The target was a bacterial superoxide dismutase.

Target sequence: MKHELMKLPYAIDALAPCMSQETLEFHHGKHHQTYVNNLNNLIPGTEFENLSLEDIVKKSSGGIFNNAAQVFNHDFFFSGLTPNQGAIPASVEAALTKAFGSVEKFKEEFTAKAIGQFGSGWAWLVKDASGDLKIVTTSNAGCPITEGLTPVLTCDVWEHAYYIDVRNARPKFLENFWQLVNWDFVAKNLG

Starting binder sequence: DLQEKSYELRDEFVARGEKDKELFKKEFKEFLLENGVTEEEYKNDGEEFVEEQVFIYFEYIFKQ

Here is the predicted structure of the unmutated complex.
Amino acid sequence: MKHELMKLPYAIDALAPCMSQETLEFHHGKHHQTYVNNLNNLIPGTEFENLSLEDIVKKSSGGIFNNAAQVFNHDFFFSGLTPNQGAIPASVEAALTKAFGSVEKFKEEFTAKAIGQFGSGWAWLVKDASGDLKIVTTSNAGCPITEGLTPVLTCDVWEHAYYIDVRNARPKFLENFWQLVNWDFVAKNLG
Amino acid sequence: DLQEKSYELRDEFVARGEKDKELFKKEFKEFLLENGVTEEEYKNDGEEFVEEQVFIYFEYIFKQ
């Protein structure tokens, strides 16, 4: 199976000024593409050659895992952004209020976790097997589907995700991120 | 905190115009070990952190 770089669901300049065209040219066009290329170079002749991306993430290790998980994580991240953020759906607001006390409390906790993740990694809103929502972080390529968790929203906190726009100011990146969240995508992932 | 100290170290490389990628990696590894990162933690997570620092410095900062 040959994996392909996802097409962005918006124009390359559509997320500006929160996320610049230059950032997307590098983050999607170079970083994400490189993970896809590496994955495709590593899997021929292995047990992973014909598996879906999710199955590779769940079953692989080493370089195959690192590249497959980063393809998955970036697919999820870019799908969770929109240039046309609408109102938060009532179902999303209700779920976040139940789990965290309010949407505002959720954003505060998520932001704190994202900023506190040392070095490279990801912050996630996930749903566990019991249907409960929680916020987790993963280091590097780590991905919550390996732990049986269902991703709902993610934020990439690798420095390459934000350096071009805000240098090392991860808190400013998170401020911009909240203006870009595709809440309909979140609703879909909640089920 | 370690992240802030890492940025300070990278700024020192910027100031001196460091062009030696292997020296950059070596000094960053030594910095992590001196600041409480074990060899096992380095192998598991810290090495990739250093590679990200190499990328940011040589592709975004230095080439600019």

All structures and outcomes described here were computed, and no affinity was measured.

The first candidate changed L to Y at position 2 and E to R at position 52, and was predicted to bind far more weakly than the starting design. Binder L2 had rested against target F118, while binder E52 had lain against target W158 and H160, hydrogen bonding to H160 and to the backbone of E159 and H160. Arginine cannot accept such bonds, which may explain why no reliable binding mode emerged, although the tyrosine could also have contributed.

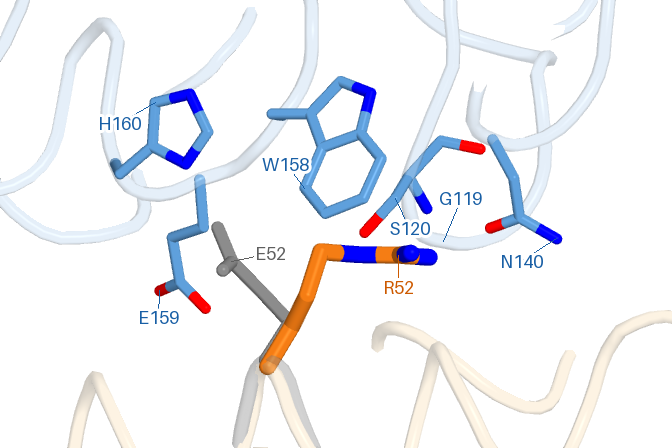
E to R at position 52, overlaid on the earlier pose near target W158, E159 and H160, with the old side chain gray, the new one orange and target residues blue. The close-ups each come from a single predicted structure, whose polar contacts are dashed; a bond that most other predictions lack is treated as absent in the text.

Changing Y to A at position 7 gave a predicted loss in affinity. This tyrosine, in the binder's first helix, had leaned on target N168. Alanine presumably fell short of that surface, and the binder's placement became uncertain.

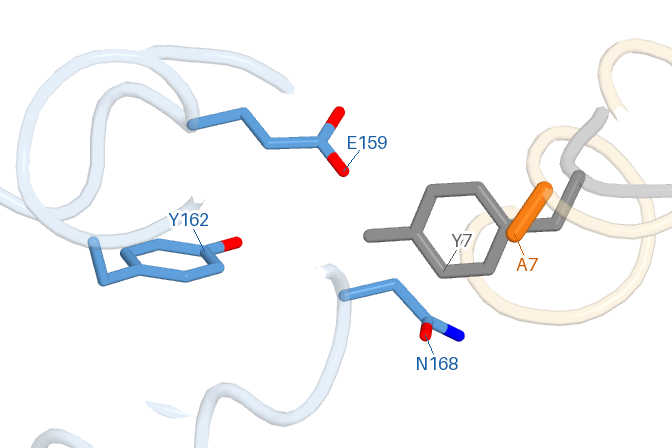
Y to A at position 7, with target E159, Y162 and N168.

With I changed to P at position 61, the interface was expected to weaken. Binder I61 had touched target Y163 from the end of the third helix. Proline may have distorted that turn as well as shortening the side chain, and no dependable complex was obtained.

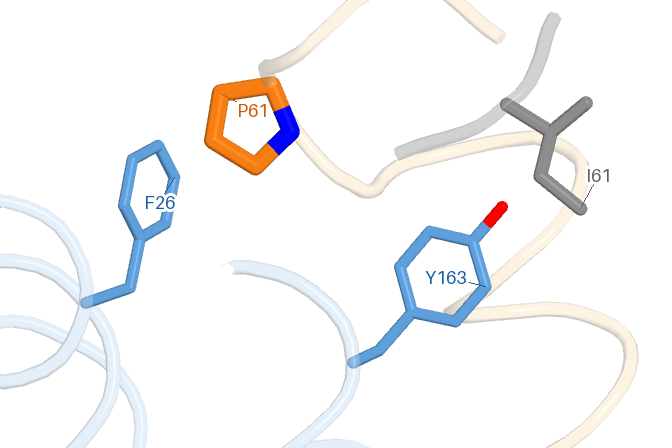
I to P at position 61, overlaid on the earlier pose near target F26 and Y163.

A candidate with Y to S at position 7 and I to L at position 56 appeared, in the prediction, to bind less strongly than the running best. Its position on the target was unresolved. Serine, like alanine, removed the ring that met target N168, so the effect of reshaping binder I56, which had fitted against target E159, H160 and Y163, could not be separated.

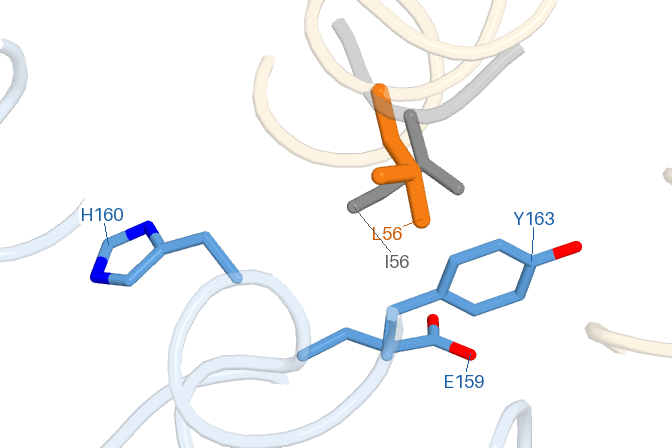
I to L at position 56, with target E159, H160 and Y163.

For D to N at position 45, predicted binding was on a par with the running best. The amide preserved the aspartate's hydrogen bond to target N140 and added one involving the backbone, suggesting that a negative charge was unnecessary here. The change was not retained.

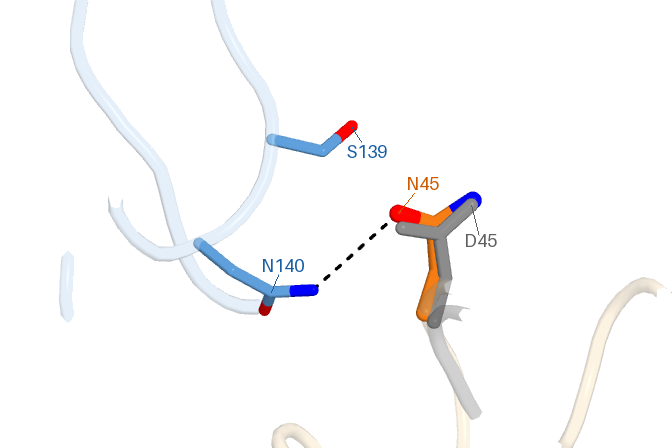
D to N at position 45, with target S139 and N140.

Changing F to P at position 49 and I to F at position 61 lowered the computed affinity. Binder F49 had covered target F118 and G119, and binder I61 had met target Y163. Proline within the third helix was a plausible cause of the poorly defined complex, but neither change was isolated.

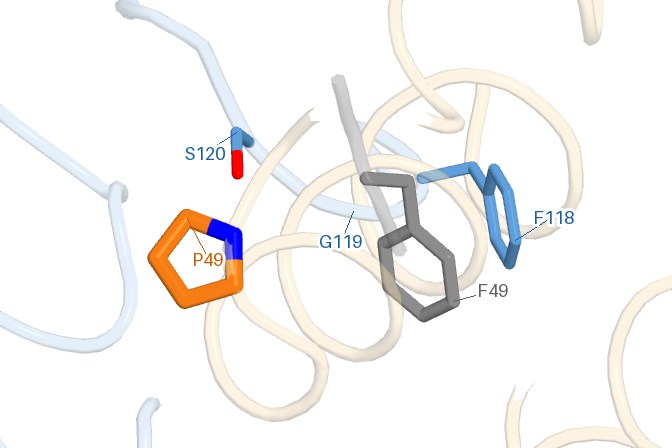
F to P at position 49, overlaid on the earlier pose near target F118, G119 and S120.

Under Y to N at position 7 and E to H at position 48, the modelled interface became weaker. Binder E48 had lain along target N140 and W158, and the new contacts could not be assigned reliably. Losing the tyrosine beside target N168 may again have sufficed, leaving the histidine's effect unknown.

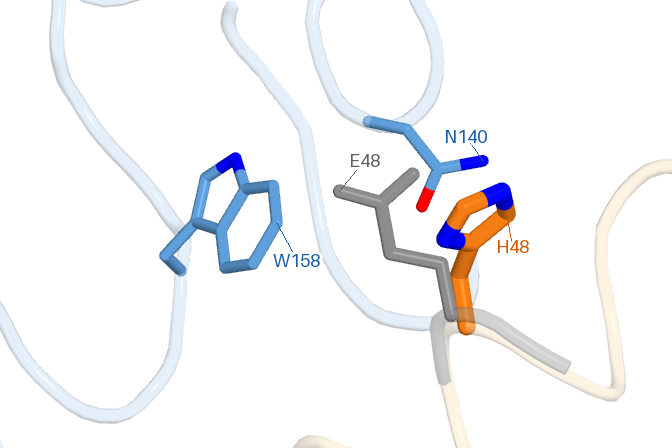
E to H at position 48, with target N140 and W158.

The candidate with F to R at position 49 seemed, by prediction, to bind about as strongly as the running best. Arginine gave up the contact with target G119 but still lay against F118 and hydrogen bonded to its backbone. A long, flexible side chain could apparently replace the ring, though this one was not carried forward.

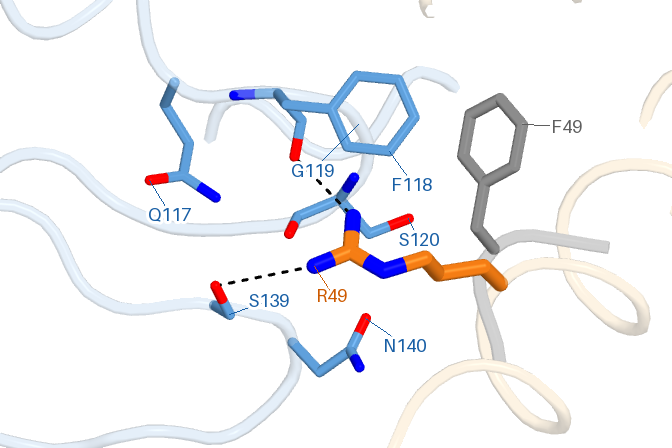
F to R at position 49, with target Q117, F118 and G119.

When F to I at position 49 was combined with I to F at position 61, the computed result was a loss relative to the running best. No binding mode was established. Branched isoleucine may have reached target F118 poorly, or the phenylalanine at position 61, shared with an earlier weakened candidate, may have fitted badly beside target Y163.

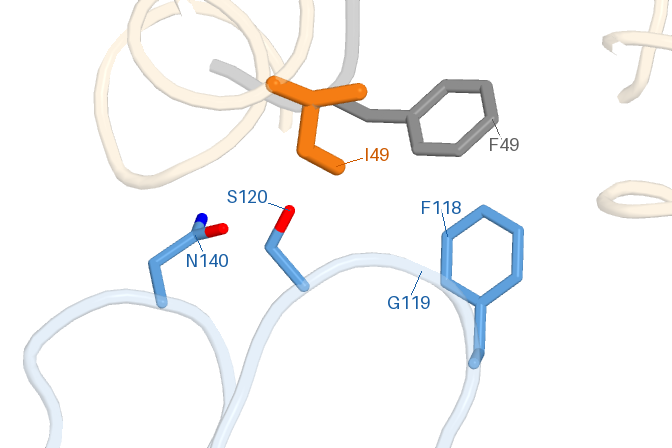
F to I at position 49, with target F118, G119 and N140.

F to W at position 49, together with F to L at position 55, gave a predicted gain in affinity. Tryptophan still covered target F118 and G119, and leucine still met target H31. Elsewhere, binder L32 reached target F118 and binder Q3 bonded to target R170, while binder Q53 lost its hydrogen bond to target E159 and binder I56 its contact with target H160. Fuller burial of F118 may have helped, but neither change could be credited alone. Both entered the running best.

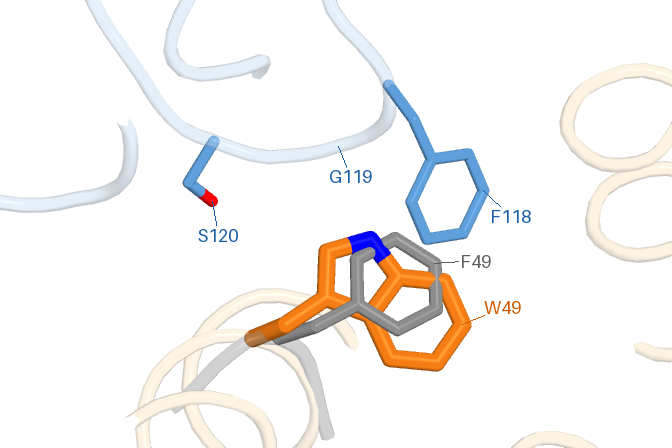
F to W at position 49, with target F118, G119 and S120.

With E to V at position 48 and K to P at position 63, the interface was predicted to strengthen. In the running best, binder E48 had hydrogen bonded to target N66 and touched N140. Valine dropped that bond and sat against target N140 and W158, a plausible fit for a small nonpolar group. Position 63, in the binder's terminal loop, made no lasting target contact with either residue, and the bond from binder Q3 to target R170 disappeared. Both changes were kept.

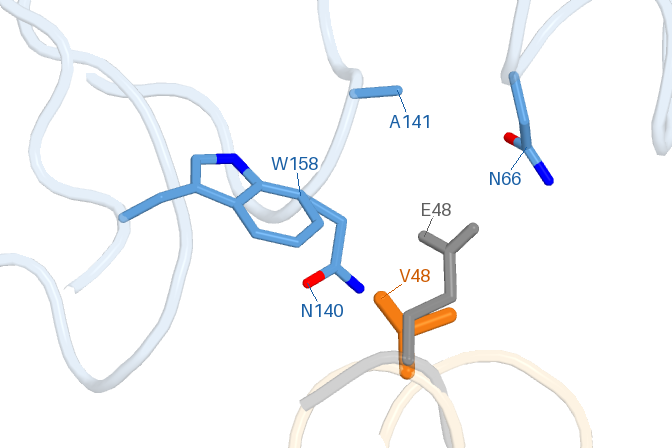
E to V at position 48, with target N66, N140 and W158.

A candidate with D to Y at position 45 and I to Y at position 61 was expected to bind far less strongly than the running best. Binder D45 had hydrogen bonded to target N140, and binder I61 had adjoined target Y163. A bulky ring may have crowded either site, but the complex was too uncertain to show which.

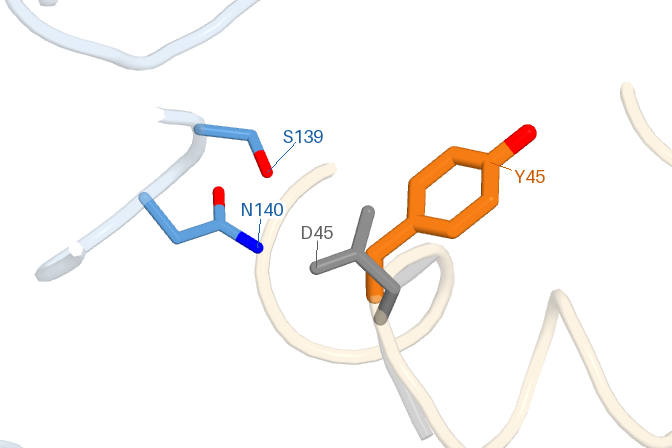
D to Y at position 45, overlaid on the earlier pose near target S139 and N140.

For L to I at position 2 and E to K at position 52, the prediction was a large loss, with no settled placement on the target. Like arginine, lysine could not reproduce the glutamate's hydrogen bonds around target E159 and H160, and its long cationic chain may have fitted poorly. The altered leucine beside target F118 again confounded the interpretation.

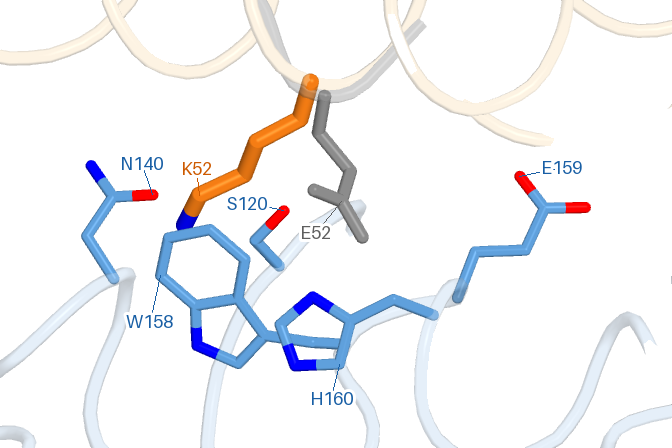
E to K at position 52, overlaid on the earlier pose near target W158, E159 and H160.

Changing E to A at position 52 and L to Y at position 55 raised the computed affinity. Alanine touched only target W158, so the glutamate's hydrogen bonds were dispensable in this combination, and their loss alone was unlikely to explain the arginine and lysine results. Tyrosine maintained the contact with target H31, and binder D45 gained a hydrogen bond to target S139. Avoiding a buried charge or presenting a ring to H31 may have helped. The pair was carried forward.

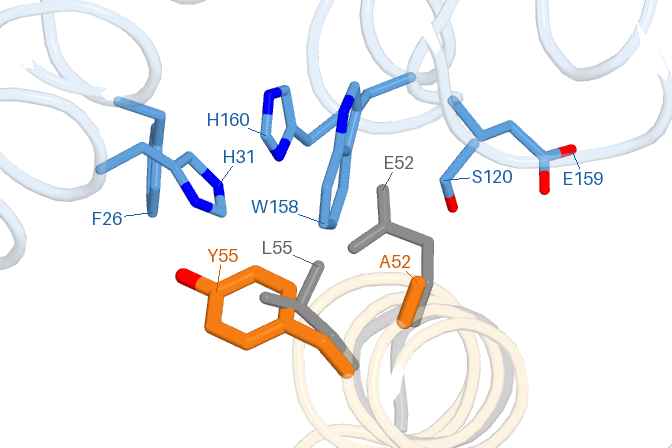
E to A at position 52 and L to Y at position 55, with target H31, W158 and H160.

Under L to K at position 2 and A to Q at position 52, the modelled interface became much weaker. Lysine still touched target F118, and glutamine kept target W158 while adding contact and a hydrogen bond with H160, although binder Y60 lost its bond to target H31. These contacts did not readily explain so large a loss. Charge beside F118 or crowding at position 52 were possible causes.

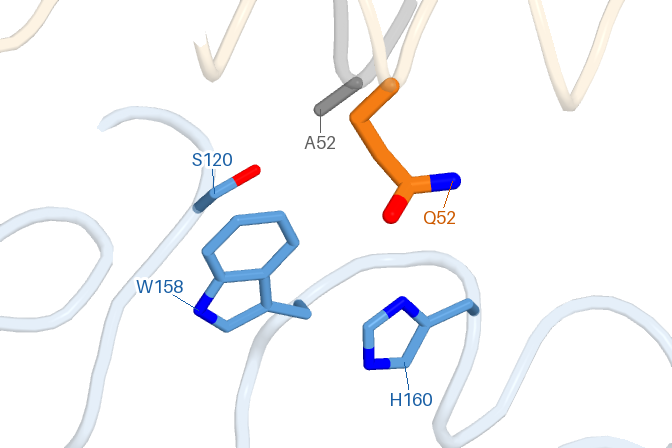
A to Q at position 52, with target S120, W158 and H160.

The candidate with Q to M at position 53 appeared, by prediction, to bind far less strongly than the running best. Binder Q53 had only grazed target E159, so lost contacts did not account for the unresolved complex. A polar group may have been needed beside that carboxylate.

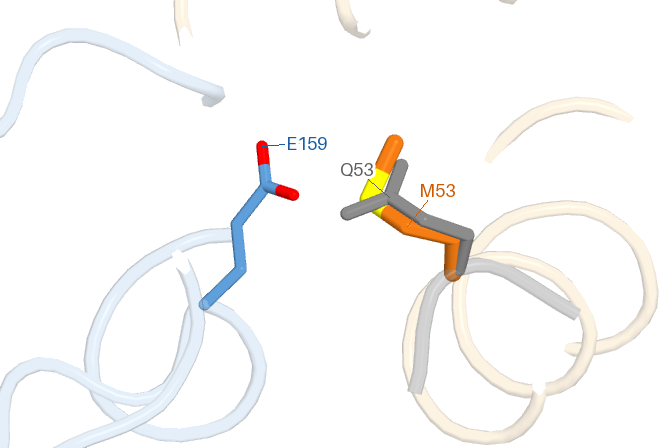
Q to M at position 53, overlaid on the earlier pose near target E159.

For Y to W at position 60 and I to Q at position 61, computed binding fell far below the running best, and no trustworthy arrangement remained. Binder Y60 had nestled among target F26, H160, Y163 and I164 and hydrogen bonded to H31. Tryptophan was larger and lacked the hydroxyl, while glutamine made the contact with target Y163 polar. Either could have been responsible.

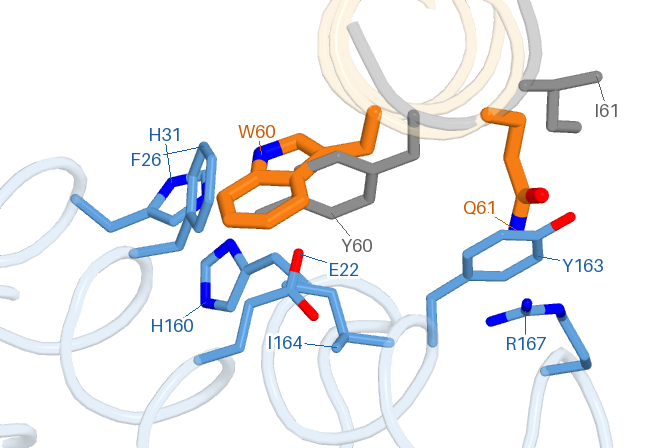
Y to W at position 60 and I to Q at position 61, overlaid on the earlier pose near target F26, H31, Y163 and I164.

Changing W to M at position 49 gave a predicted gain in affinity and was retained. Methionine kept target F118 and exchanged G119 for N140, perhaps because its flexible chain fitted between the loops better than a rigid ring. The gain came despite binder D45 losing hydrogen bonds to target S139 and N140, keeping only its backbone-mediated bond to N140, and binder I56 losing contact with target H160, which it had evidently regained earlier.

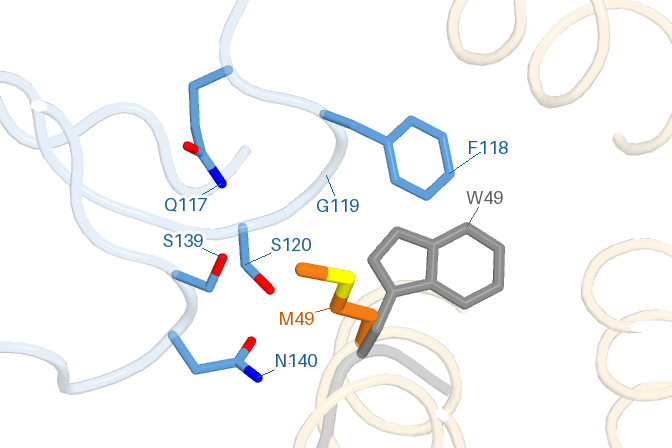
W to M at position 49, with target F118, G119 and N140.

This candidate was the best overall and was predicted to bind far better than the starting design, with a confidently modelled interface. It carried V48, M49, A52, Y55 and P63.

Final binder sequence: DLQEKSYELRDEFVARGEKDKELFKKEFKEFLLENGVTEEEYKNDGEVMVEAQVYIYFEYIFPQ

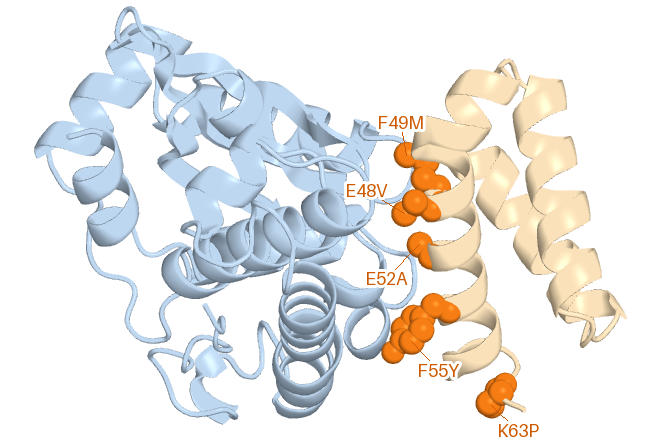
The final complex, with the target pale blue, the binder pale orange and side chains differing from the start as orange spheres.

The predictions favored surrounding target F118 with binder L2, Q3, L32 and a long side chain at position 49, where methionine improved on tryptophan. They favored small nonpolar residues at binder positions 48 and 52, facing target N140 and W158, and tyrosine at position 55, which finally hydrogen bonded to target H31, although these all arrived in paired changes. Binder I56, Y60 and I61 supplied hydrophobic cover for target Y163, with Y60 also reaching I164. The remaining contacts called for tyrosine at position 7 against target N168 and a small polar residue at position 45 near target N140. Binder R10, never varied, formed a salt bridge with target E159.

The clearest changes to avoid were alanine at position 7, methionine at position 53 and proline at position 61. Long cationic or amide side chains at position 52, replacements for L2 or Y60, and aromatic residues at positions 45 and 61 were also disfavored, but only in combination with other changes.